# Reading a nanobody interface on an NFACT RNA-binding domain-containing protein

The surface at stake is a patch of strands and loops that mixes greasy, aromatic and charged residues within a small area. It belongs to an NFACT RNA-binding domain-containing protein from a viral metagenome, and the sequence shown may be only one domain of it.

Target: MPRIIQKYIDSLKVEIEYHVGQNAKDNIDILHTSRDNDIWFHIDGEASCHVIAKTNDIVTSNKKQLGHIVSQGAVLCKQFSKFKSAKDVPIVYTKVCNVTPTEKVGQVIATNTKIITI

The middle of the patch is fairly nonpolar, with target residues Trp40, His42, Val92 and Ala110 close together. Charge surrounds it: target Asp44 and Glu46 are negative, while target Lys104 is positive and has the polar Gln107 nearby. A binder therefore has to fill a greasy centre and match charges of both signs around it.

The binder is a nanobody, a single antibody domain that reaches its target mainly through three loops, CDR1 to CDR3.

Starting design: QVQLQESGGGLVQAGESLRLSCAASGGTSRIYAMGWFRQAPGKEREFVASIEVSDGKTYAMDFVKGRFTISRDNSKNTLYLQMNSLKPEDTAVYYCAALLGYLDVKSAEDYNYWGQGTQVTVSS

A model of the two together, with the target as the first chain:
């Protein structure tokens, strides 16, 4: 069962729902229940949980608001990984519409990716 | 379907160098990372080094740092492993592998396609 975590984003004055996979099955399931403009997160180069920010219907006024959503998702991705205490952990993210599962459970191909290091 | 063709293995003396090559063909535009693994007789396959295709970020085991260098020629879709200061304990079959998507670049179980291996033998 994936974790469902609500995080208040002060710049938006709303709570954003984040889904965090606990295994390879969860990681695929949260992708299947996500929508095109949700945001997917993963650690670069490592096996990691997938995080989905449920933002498809969230309207942002500026890039700072989007940046706060992204920062929180990256923090969750790191927090629930074996790198929670490491410095400079590279978190890759992109819109769910750019994420495609492969035949290998838990593996996805992602395009138009960006990296935030935390 | 990615095909991997390894070359460059052989017999060398301890302290010498060897360069392994791996030519990738087929659907190579979808490769996230490529890596080198090795397997000595009676041992499990172990990670040596890997490289992310998009930005060239590399990963290597501590036992090879300073001696082995992984690299890739983007124009030829060819992966290399430059092996310097070879030791008898480096004797193994060396495998090239390709990883299609986000998983662990250091875990053999996560890689999707494998070459057939090339033997490296280091005599004392």
């Amino acid at each position: 069962m994936p974790r469902i975590i609500q995080k208040y984003i002060d710049s938006l004055k709303v709570e954003i729902e984040y889904h965090v996979g606990q295994n390879a099955k969860d990681n695929i399931d949260i992708l299947h229940t996500s929508r095109d403009n949700d945001i997917w997160f993963h650690i670069d180069g490592e096996a990691s949980c997938h995080v989905i920010a449920k933002t498809n219907d969230i309207v942002t006024s500026n890039k700072k608001q989007l940046g706060h959503i992204v920062s929180q998702g990256a923090v969750l991705c790191k927090q629930f990984s074996k790198f929670k205490s490491a410095k400079d952990v590279p978190i890759v993210y992109t819109k769910v519409c750019n994420v495609t599962p492969t035949e290998k459970v838990g593996q996805v191909i992602a395009t138009n990716t960006k990296i935030i290091t935390i | 379907q990615v095909q991997l063709q390894e070359s460059g293995g052989g017999l060398v003396q301890a302290g010498e160098s060897l360069r392994l090559s791996c030519a990738a063909s087929g659907g190579t535009s979808r490769i996230y990372a490529m890596g080198w693994f090795r397997q000595a007789p009676g041992k499990e396959r172990e990670f040596v080094a890997s490289i992310e295709v998009s930005d060239g970020k590399t990963y290597a085991m501590d036992f090879v740092k300073g001696r082995f260098t992984i690299s890739r020629d983007n124009s030829k879709n060819t992966l290399y492993l430059q092996m310097n200061s070879l030791k008898p304990e480096d004797t193994a079959v060396y495998y090239c592998a390709a990883l299609l998507g986000y998983l662990d670049v250091k875990s053999a179980e996560d890689y999707n396609y494998w070459g057939q291996g090339t033997q490296v033998t280091v005599s004392s």

Residues are numbered sequentially along each chain, not by an antibody scheme. In the starting model, CDR3 does most of the work. Its Tyr102 sits on the greasy centre, and its neighbours reach the charged loops. From CDR1, the side chain of Tyr32 hydrogen-bonds to target Asp44 and to the backbone of target Gly45.

Every structure here is a model, and every verdict on binding is a prediction drawn from how that modelled interface scores; nothing was measured. Each candidate below is compared with the template, meaning the best design so far.

1. Does it matter which positive side chain faces Glu46? The first candidate carries the substitution Lys106Arg in CDR3. In the template, binder Lys106 forms a salt bridge with target Glu46. Arginine is also positively charged, but larger. Result: the modelled interface improves, and Lys106Arg is carried into the template. Arg106 makes the same salt bridge with Glu46, so the charge pairing is kept. The contacts alone do not explain the gain.

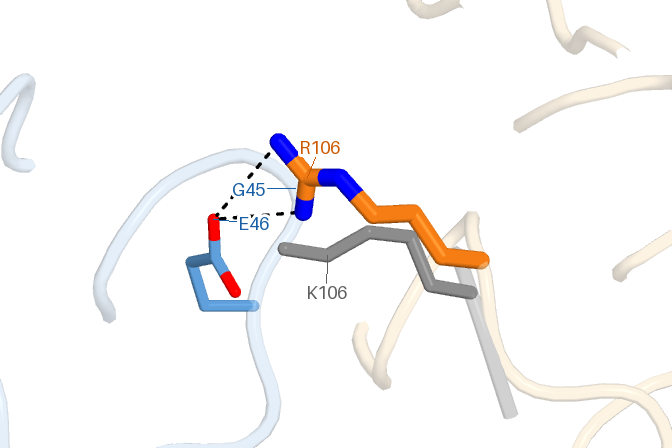
Lys106Arg beside target residues Gly45 and Glu46, with the old side chain in gray, the new one in orange and the target in blue. These views use one predicted model apiece and draw its polar contacts as dashes; only those that persist from model to model count as bonds in the text.

2. What should sit opposite Lys104 and Gln107? This candidate makes the CDR3 substitution Leu103Asp. The old leucine packs against both of those target residues, offering a greasy surface to a charged and a polar partner. Result: predicted affinity rises, and Leu103Asp joins the template. Asp103 now forms a salt bridge with target Lys104, and it both hydrogen-bonds to and packs against Gln107. Binder Asp110 also gains a salt bridge with Lys104 and a backbone hydrogen bond to Gln107. In exchange, the model loses a salt bridge from binder Lys57 to target Asp44 and a backbone hydrogen bond from binder Glu109 to Lys104. The likely reason for the gain is that a negative side chain suits the positive lysine better than a greasy one.

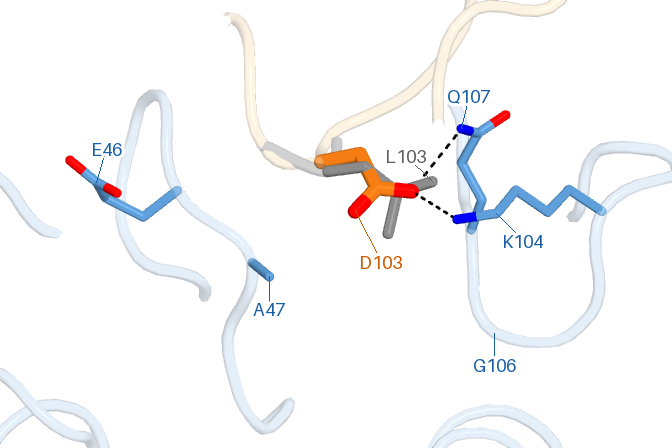
Leu103Asp near target residues Glu46, Ala47, Lys104, Gly106 and Gln107.

3. Can an aromatic ring replace an acid that faces another acid? The substitution is Asp104Tyr in CDR3. Binder Asp104 lies close to target Glu46, a pairing of like charges, and also packs against target Ala47. Tyrosine would remove the repulsion but add a good deal of bulk. Result: the change is predicted to be severely damaging, and the template stays as it was. The modelling finds no placement it can trust, so there are no new contacts to interpret. Size is the plausible culprit, since a large ring takes the place of a small side chain.

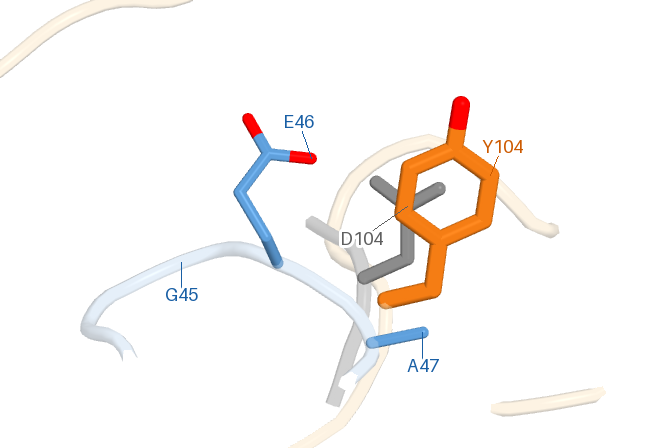
Asp104Tyr near target residues Gly45, Glu46 and Ala47.

4. Is a lightly used acid at the edge of CDR3 free to become greasy? This candidate tries Glu109Phe. Binder Glu109 has only a glancing contact with target Lys104. Phenylalanine trades its negative charge for a nonpolar ring. Result: the candidate scores far below the template, which is kept. No dependable pose emerges, and so no replacement contact can be described. Losing a negative charge near a lysine may contribute, though so slight a contact hardly accounts for so large a fall.

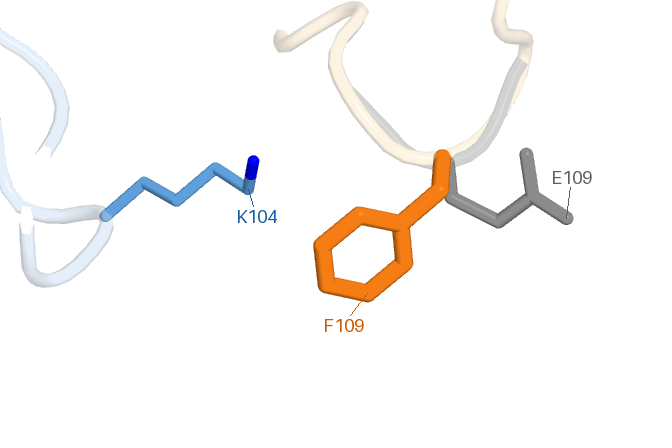
Glu109Phe, laid onto the earlier design's pose, near target residue Lys104.

5. Would a greasy residue serve better at the rim of CDR1? The substitution is Arg30Ile. In the template, binder Arg30 does little more than brush target Thr111. Isoleucine is shorter, uncharged and nonpolar. Result: predicted affinity falls sharply, and Arg30 remains. The model no longer settles on a reliable arrangement. The arginine's positive charge or its length may matter here, but its one faint contact does not show how.

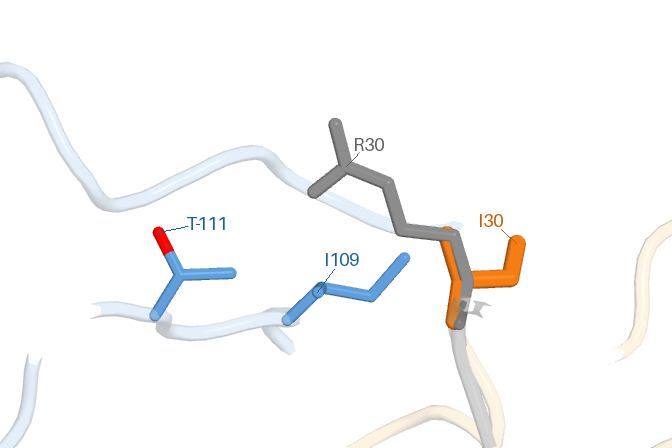
Arg30Ile, laid onto the earlier design's pose, near target residues Ile109 and Thr111.

6. Is greasiness enough at the centre of the patch? This candidate replaces the central CDR3 aromatic through Tyr102Leu. Binder Tyr102 packs against target Trp40, His42, Val92 and Ala110, and its backbone pairs with that of target Val108. Leucine stays nonpolar but has no ring. Result: the substitution is predicted to impair binding severely, so the tyrosine stays. The variant's pose is too uncertain to read. The likely loss is the broad, flat aromatic face, which leucine cannot supply.

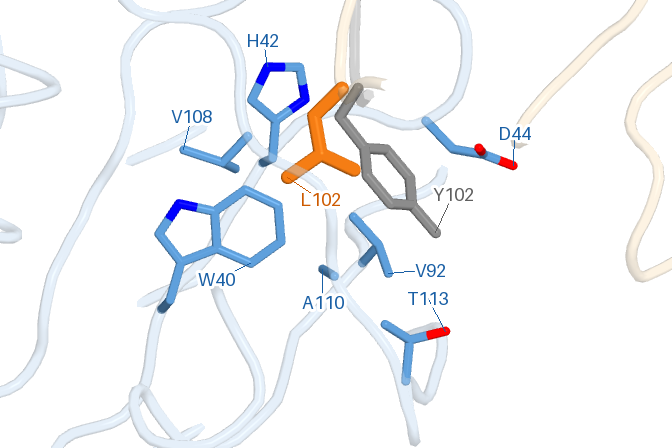
Tyr102Leu, laid onto the earlier design's pose, near target residues Trp40, His42, Asp44, Val92, Val108, Ala110 and Thr113.

7. Can CDR2 take a negative charge beside Asp44? The substitution is Tyr59Asp. Binder Tyr59 makes only light contact with target Asp44 and Gly45. The new side chain is smaller and brings a negative charge close to one the target already has. Result: the modelled interface deteriorates badly, and the template is unchanged. Asp59 keeps no steady contact with the target. Binder Lys57 regains a salt bridge with Asp44, but the one between binder Arg106 and target Glu46 disappears. Repulsion between like charges is a reasonable explanation.

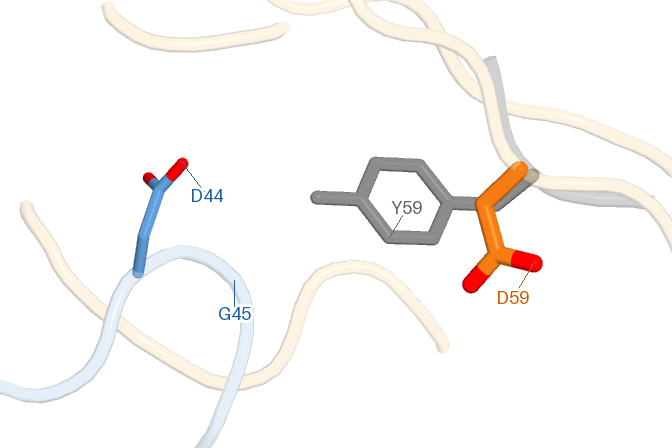
Tyr59Asp near target residues Asp44 and Gly45.

8. Could a large polar ring do the work of the acid at position 103? This candidate carries Asp103Tyr in CDR3. Binder Asp103 has a salt bridge with target Lys104, along with a hydrogen bond to Gln107 and packing against it. Tyrosine can still hydrogen-bond, but it carries no negative charge. Result: it ranks far below the template, and Asp103 is retained. Tyr103 grazes target His42, Gly45, Glu46, Ala47 and Gln107 without a firm hold on any of them. Binder Glu109 recovers a backbone hydrogen bond to Lys104, while the salt bridge from binder Asp110 is lost. The missing charge opposite Lys104 probably counts for most.

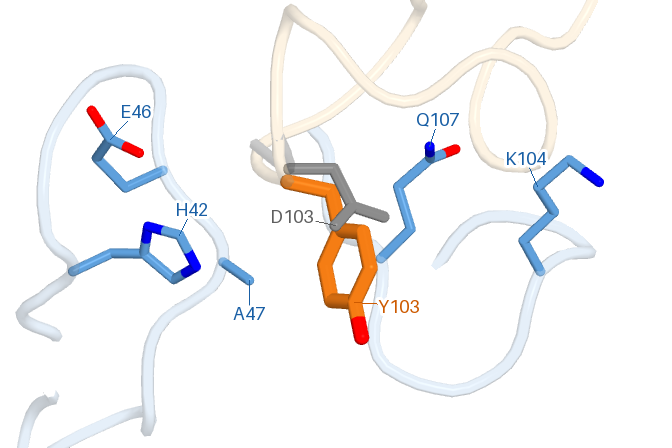
Asp103Tyr near target residues His42, Glu46, Ala47, Lys104 and Gln107.

9. Does a smaller branched residue suit the CDR1 rim? Here the substitution is Arg30Val. The arginine it replaces has the same faint touch on target Thr111 described above. Valine is nonpolar and more compact than isoleucine. Result: the change is predicted to be highly damaging, and Arg30 stays in place. Again the model offers no pose worth interpreting. Valine lacks the arginine's charge and reach, which fits the drop without proving its cause.

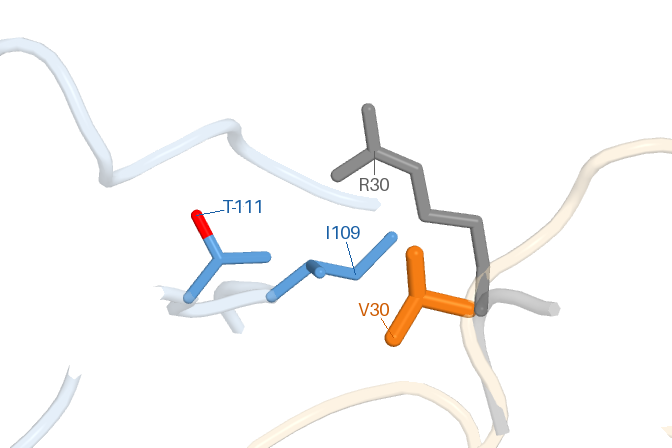
Arg30Val, laid onto the earlier design's pose, near target residues Ile109 and Thr111.

10. Is there room for a side chain where CDR3 has none? The candidate tests Gly101Ile, next to the central Tyr102. Binder Gly101 lightly touches target Thr102, Gln107, Val108 and Ile109. Isoleucine would add a bulky nonpolar group. Result: predicted binding is much weaker, and the glycine is kept. The placement of the altered loop cannot be trusted. Crowding is the simplest reading, because glycine is the smallest residue and several target residues lie close by.

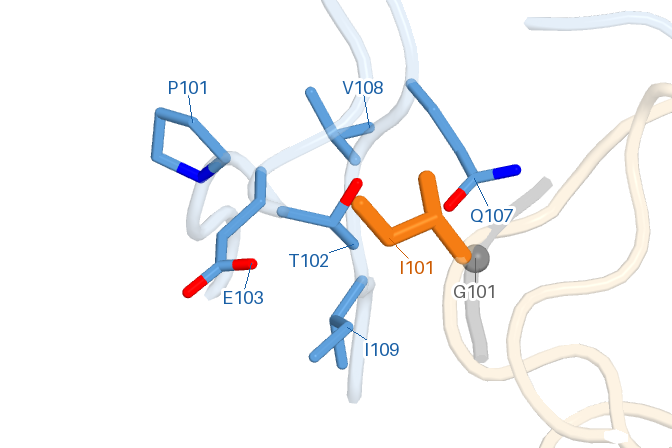
Gly101Ile, laid onto the earlier design's pose, near target residues Pro101, Thr102, Glu103, Gln107, Val108 and Ile109.

11. Would a small polar residue be enough at position 30? This candidate uses Arg30Ser in CDR1. Once more, the side chain being replaced barely meets target Thr111. Serine keeps some polarity but loses the charge and most of the length. Result: the modelled interface scores far below the template, which does not change. No confident arrangement is found for Ser30. Polarity alone does not seem to stand in for arginine, although the visible contacts still do not explain why.

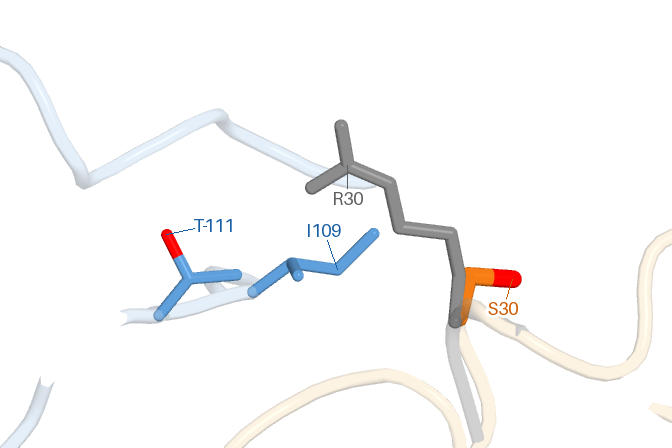
Arg30Ser, laid onto the earlier design's pose, near target residues Ile109 and Thr111.

12. What about a longer, flexible greasy side chain at the same place? The substitution is Arg30Leu, again replacing an arginine with only slight contact to target Thr111. Leucine is nonpolar and uncharged. Result: a large loss in predicted affinity, so Arg30 is retained. As before, the pose is unreliable. Leucine too lacks the positive charge and full reach of arginine, and the weak contact leaves the size of the loss unexplained.

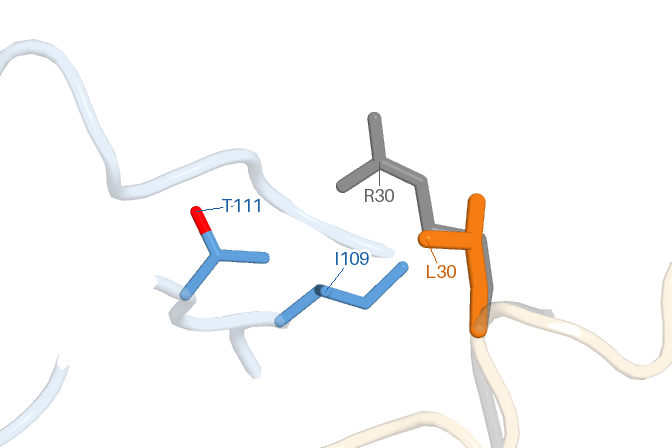
Arg30Leu, laid onto the earlier design's pose, near target residues Ile109 and Thr111.

13. Can a long, charged side chain take over the centre? This candidate makes the CDR3 substitution Tyr102Arg. It removes the ring that packs against target Trp40, His42, Val92 and Ala110, at the position whose backbone pairs with Val108. Result: the interface is predicted to be far poorer, and Tyr102 stays. The model gives no steady answer about where the arginine goes. A positive charge is likely a poor match for a mostly nonpolar centre, and the aromatic ring is gone as well.

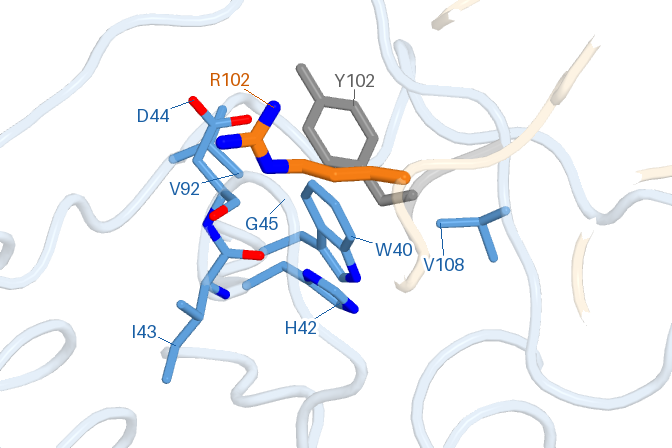
Tyr102Arg, laid onto the earlier design's pose, near target residues Trp40, His42, Ile43, Asp44, Gly45, Val92 and Val108.

14. Does Lys104 need a second acid? The substitution is Asp110Ala in CDR3. Binder Asp110 has a salt bridge with target Lys104, and its backbone hydrogen-bonds to target Gln107. Alanine removes the charge and leaves a small nonpolar side chain. Result: the substitution is predicted to be advantageous, and Asp110Ala enters the template. Ala110 keeps the backbone hydrogen bond to Gln107, while binder Asp104 now also packs against target Glu46. The salt bridge is lost, so the contacts do not account clearly for the gain; perhaps Asp103 already answers Lys104 well enough.

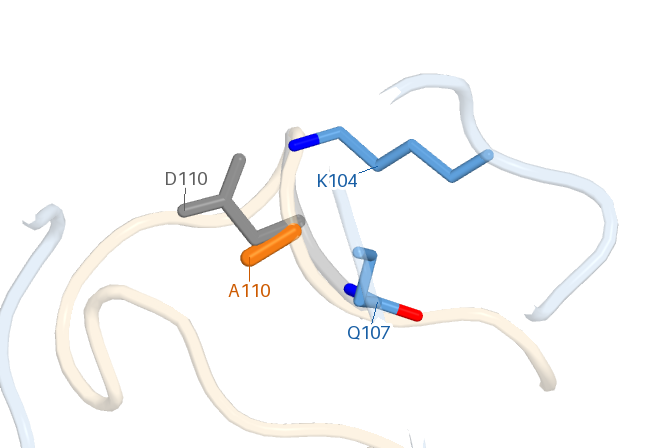
Asp110Ala near target residues Lys104 and Gln107.

15. If the centre favours an aromatic, would a larger one do? This candidate carries Tyr102Trp. Binder Tyr102 still packs against target Trp40, His42, Val92 and Ala110 and pairs through its backbone with Val108. Result: it scores below the template, though without the collapse seen for leucine and arginine, and the tyrosine is kept. Trp102 preserves those contacts, adds packing against target Asp44 and gains a side-chain hydrogen bond to the backbone of Ala110. More contacts thus come with a poorer prediction, and the model does not show why.

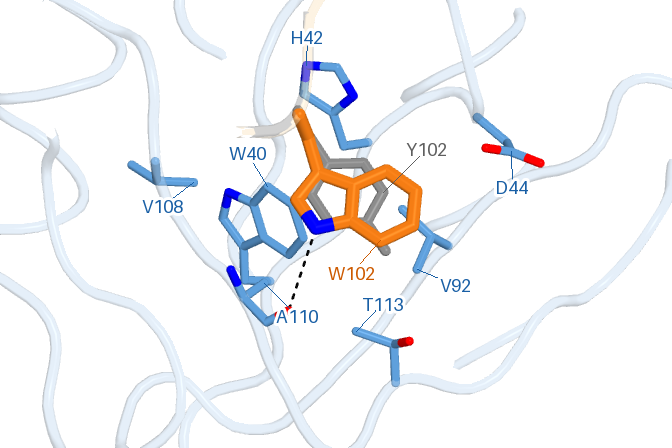
Tyr102Trp near target residues Trp40, His42, Asp44, Val92, Val108, Ala110 and Thr113.

16. Does removing the like charge near Glu46 help if the side chain stays small? The substitution is Asp104Ser. Binder Asp104 sits close to target Glu46 despite their shared negative charge, and packs against both Glu46 and Ala47. Result: the change is predicted to be tolerated, with almost no difference from the template, so Asp104 remains. Ser104 packs against the same two target residues. Serine is small and polar like aspartate, which may be why it fits, and relieving the repulsion brings no visible benefit.

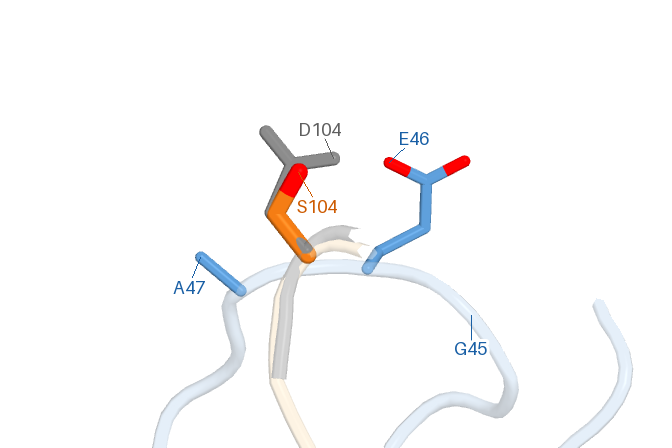
Asp104Ser near target residues Gly45, Glu46 and Ala47.

17. Is arginine still preferable to lysine at position 106? This candidate reverses the earlier change with Arg106Lys. Binder Arg106 holds a salt bridge with target Glu46. Result: the two designs are predicted to be about equal, and the template keeps its arginine. Lys106 shows no steady contact with the target in this model. Lysine retains the positive charge, which may be what matters, but the lost salt bridge leaves no obvious mark on the prediction.

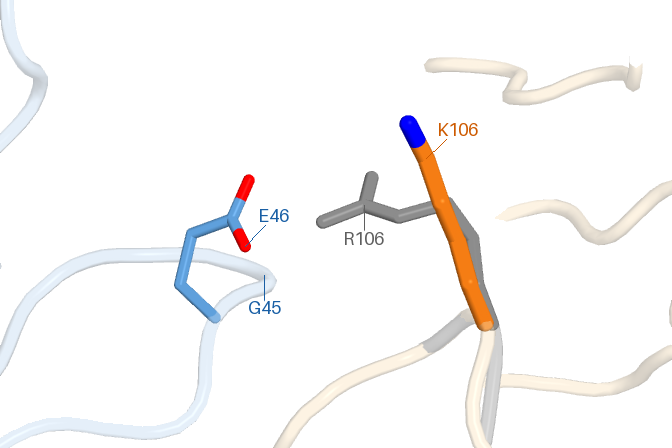
Arg106Lys near target residues Gly45 and Glu46.

The overall best is the fourteenth candidate, which carries Lys106Arg + Leu103Asp + Asp110Ala relative to the starting design. Its modelled interface scores far above the start.

Final design: QVQLQESGGGLVQAGESLRLSCAASGGTSRIYAMGWFRQAPGKEREFVASIEVSDGKTYAMDFVKGRFTISRDNSKNTLYLQMNSLKPEDTAVYYCAALLGYDDVRSAEAYNYWGQGTQVTVSS

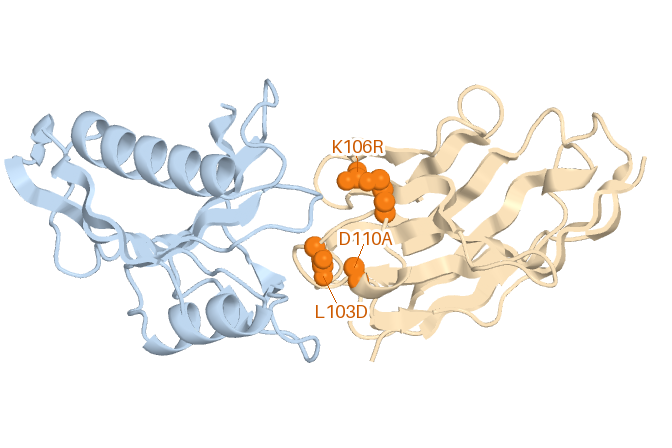
The whole final complex, with the target in pale blue, the binder in pale orange and the side chains that differ from the start shown as orange spheres.

## What this target wants from a binder

The predictions favour an aromatic side chain at binder position 102, over target Trp40, His42, Val92 and Ala110. Tyrosine does best, tryptophan is worse, and leucine and arginine are far worse. Next to it, position 101 is best left as glycine, since the one bulky residue tried there is predicted to be very damaging.

Opposite target Lys104 and Gln107, the predictions favour an acid at position 103, ahead of both leucine and tyrosine. A second acid at position 110 appears unnecessary once Asp103 is present, and alanine is preferred there. That is no licence to strip away every negative charge nearby, because Glu109Phe fares very badly.

Near target Glu46, a positive residue at position 106 looks sensible. Arginine improves on lysine in the starting design, yet the two come out level in the later one, so any preference between them is uncertain. Position 104 accepts a small polar residue, either aspartate or serine, but not a bulky tyrosine.

Outside CDR3, Arg30 is worth keeping: isoleucine, valine, serine and leucine all do much worse, for reasons its contacts do not make plain. Near target Asp44, avoid adding a negative charge at position 59. Tyr32, which hydrogen-bonds to Asp44 and the backbone of Gly45, looks useful in the model but was never varied, so its importance remains an open question.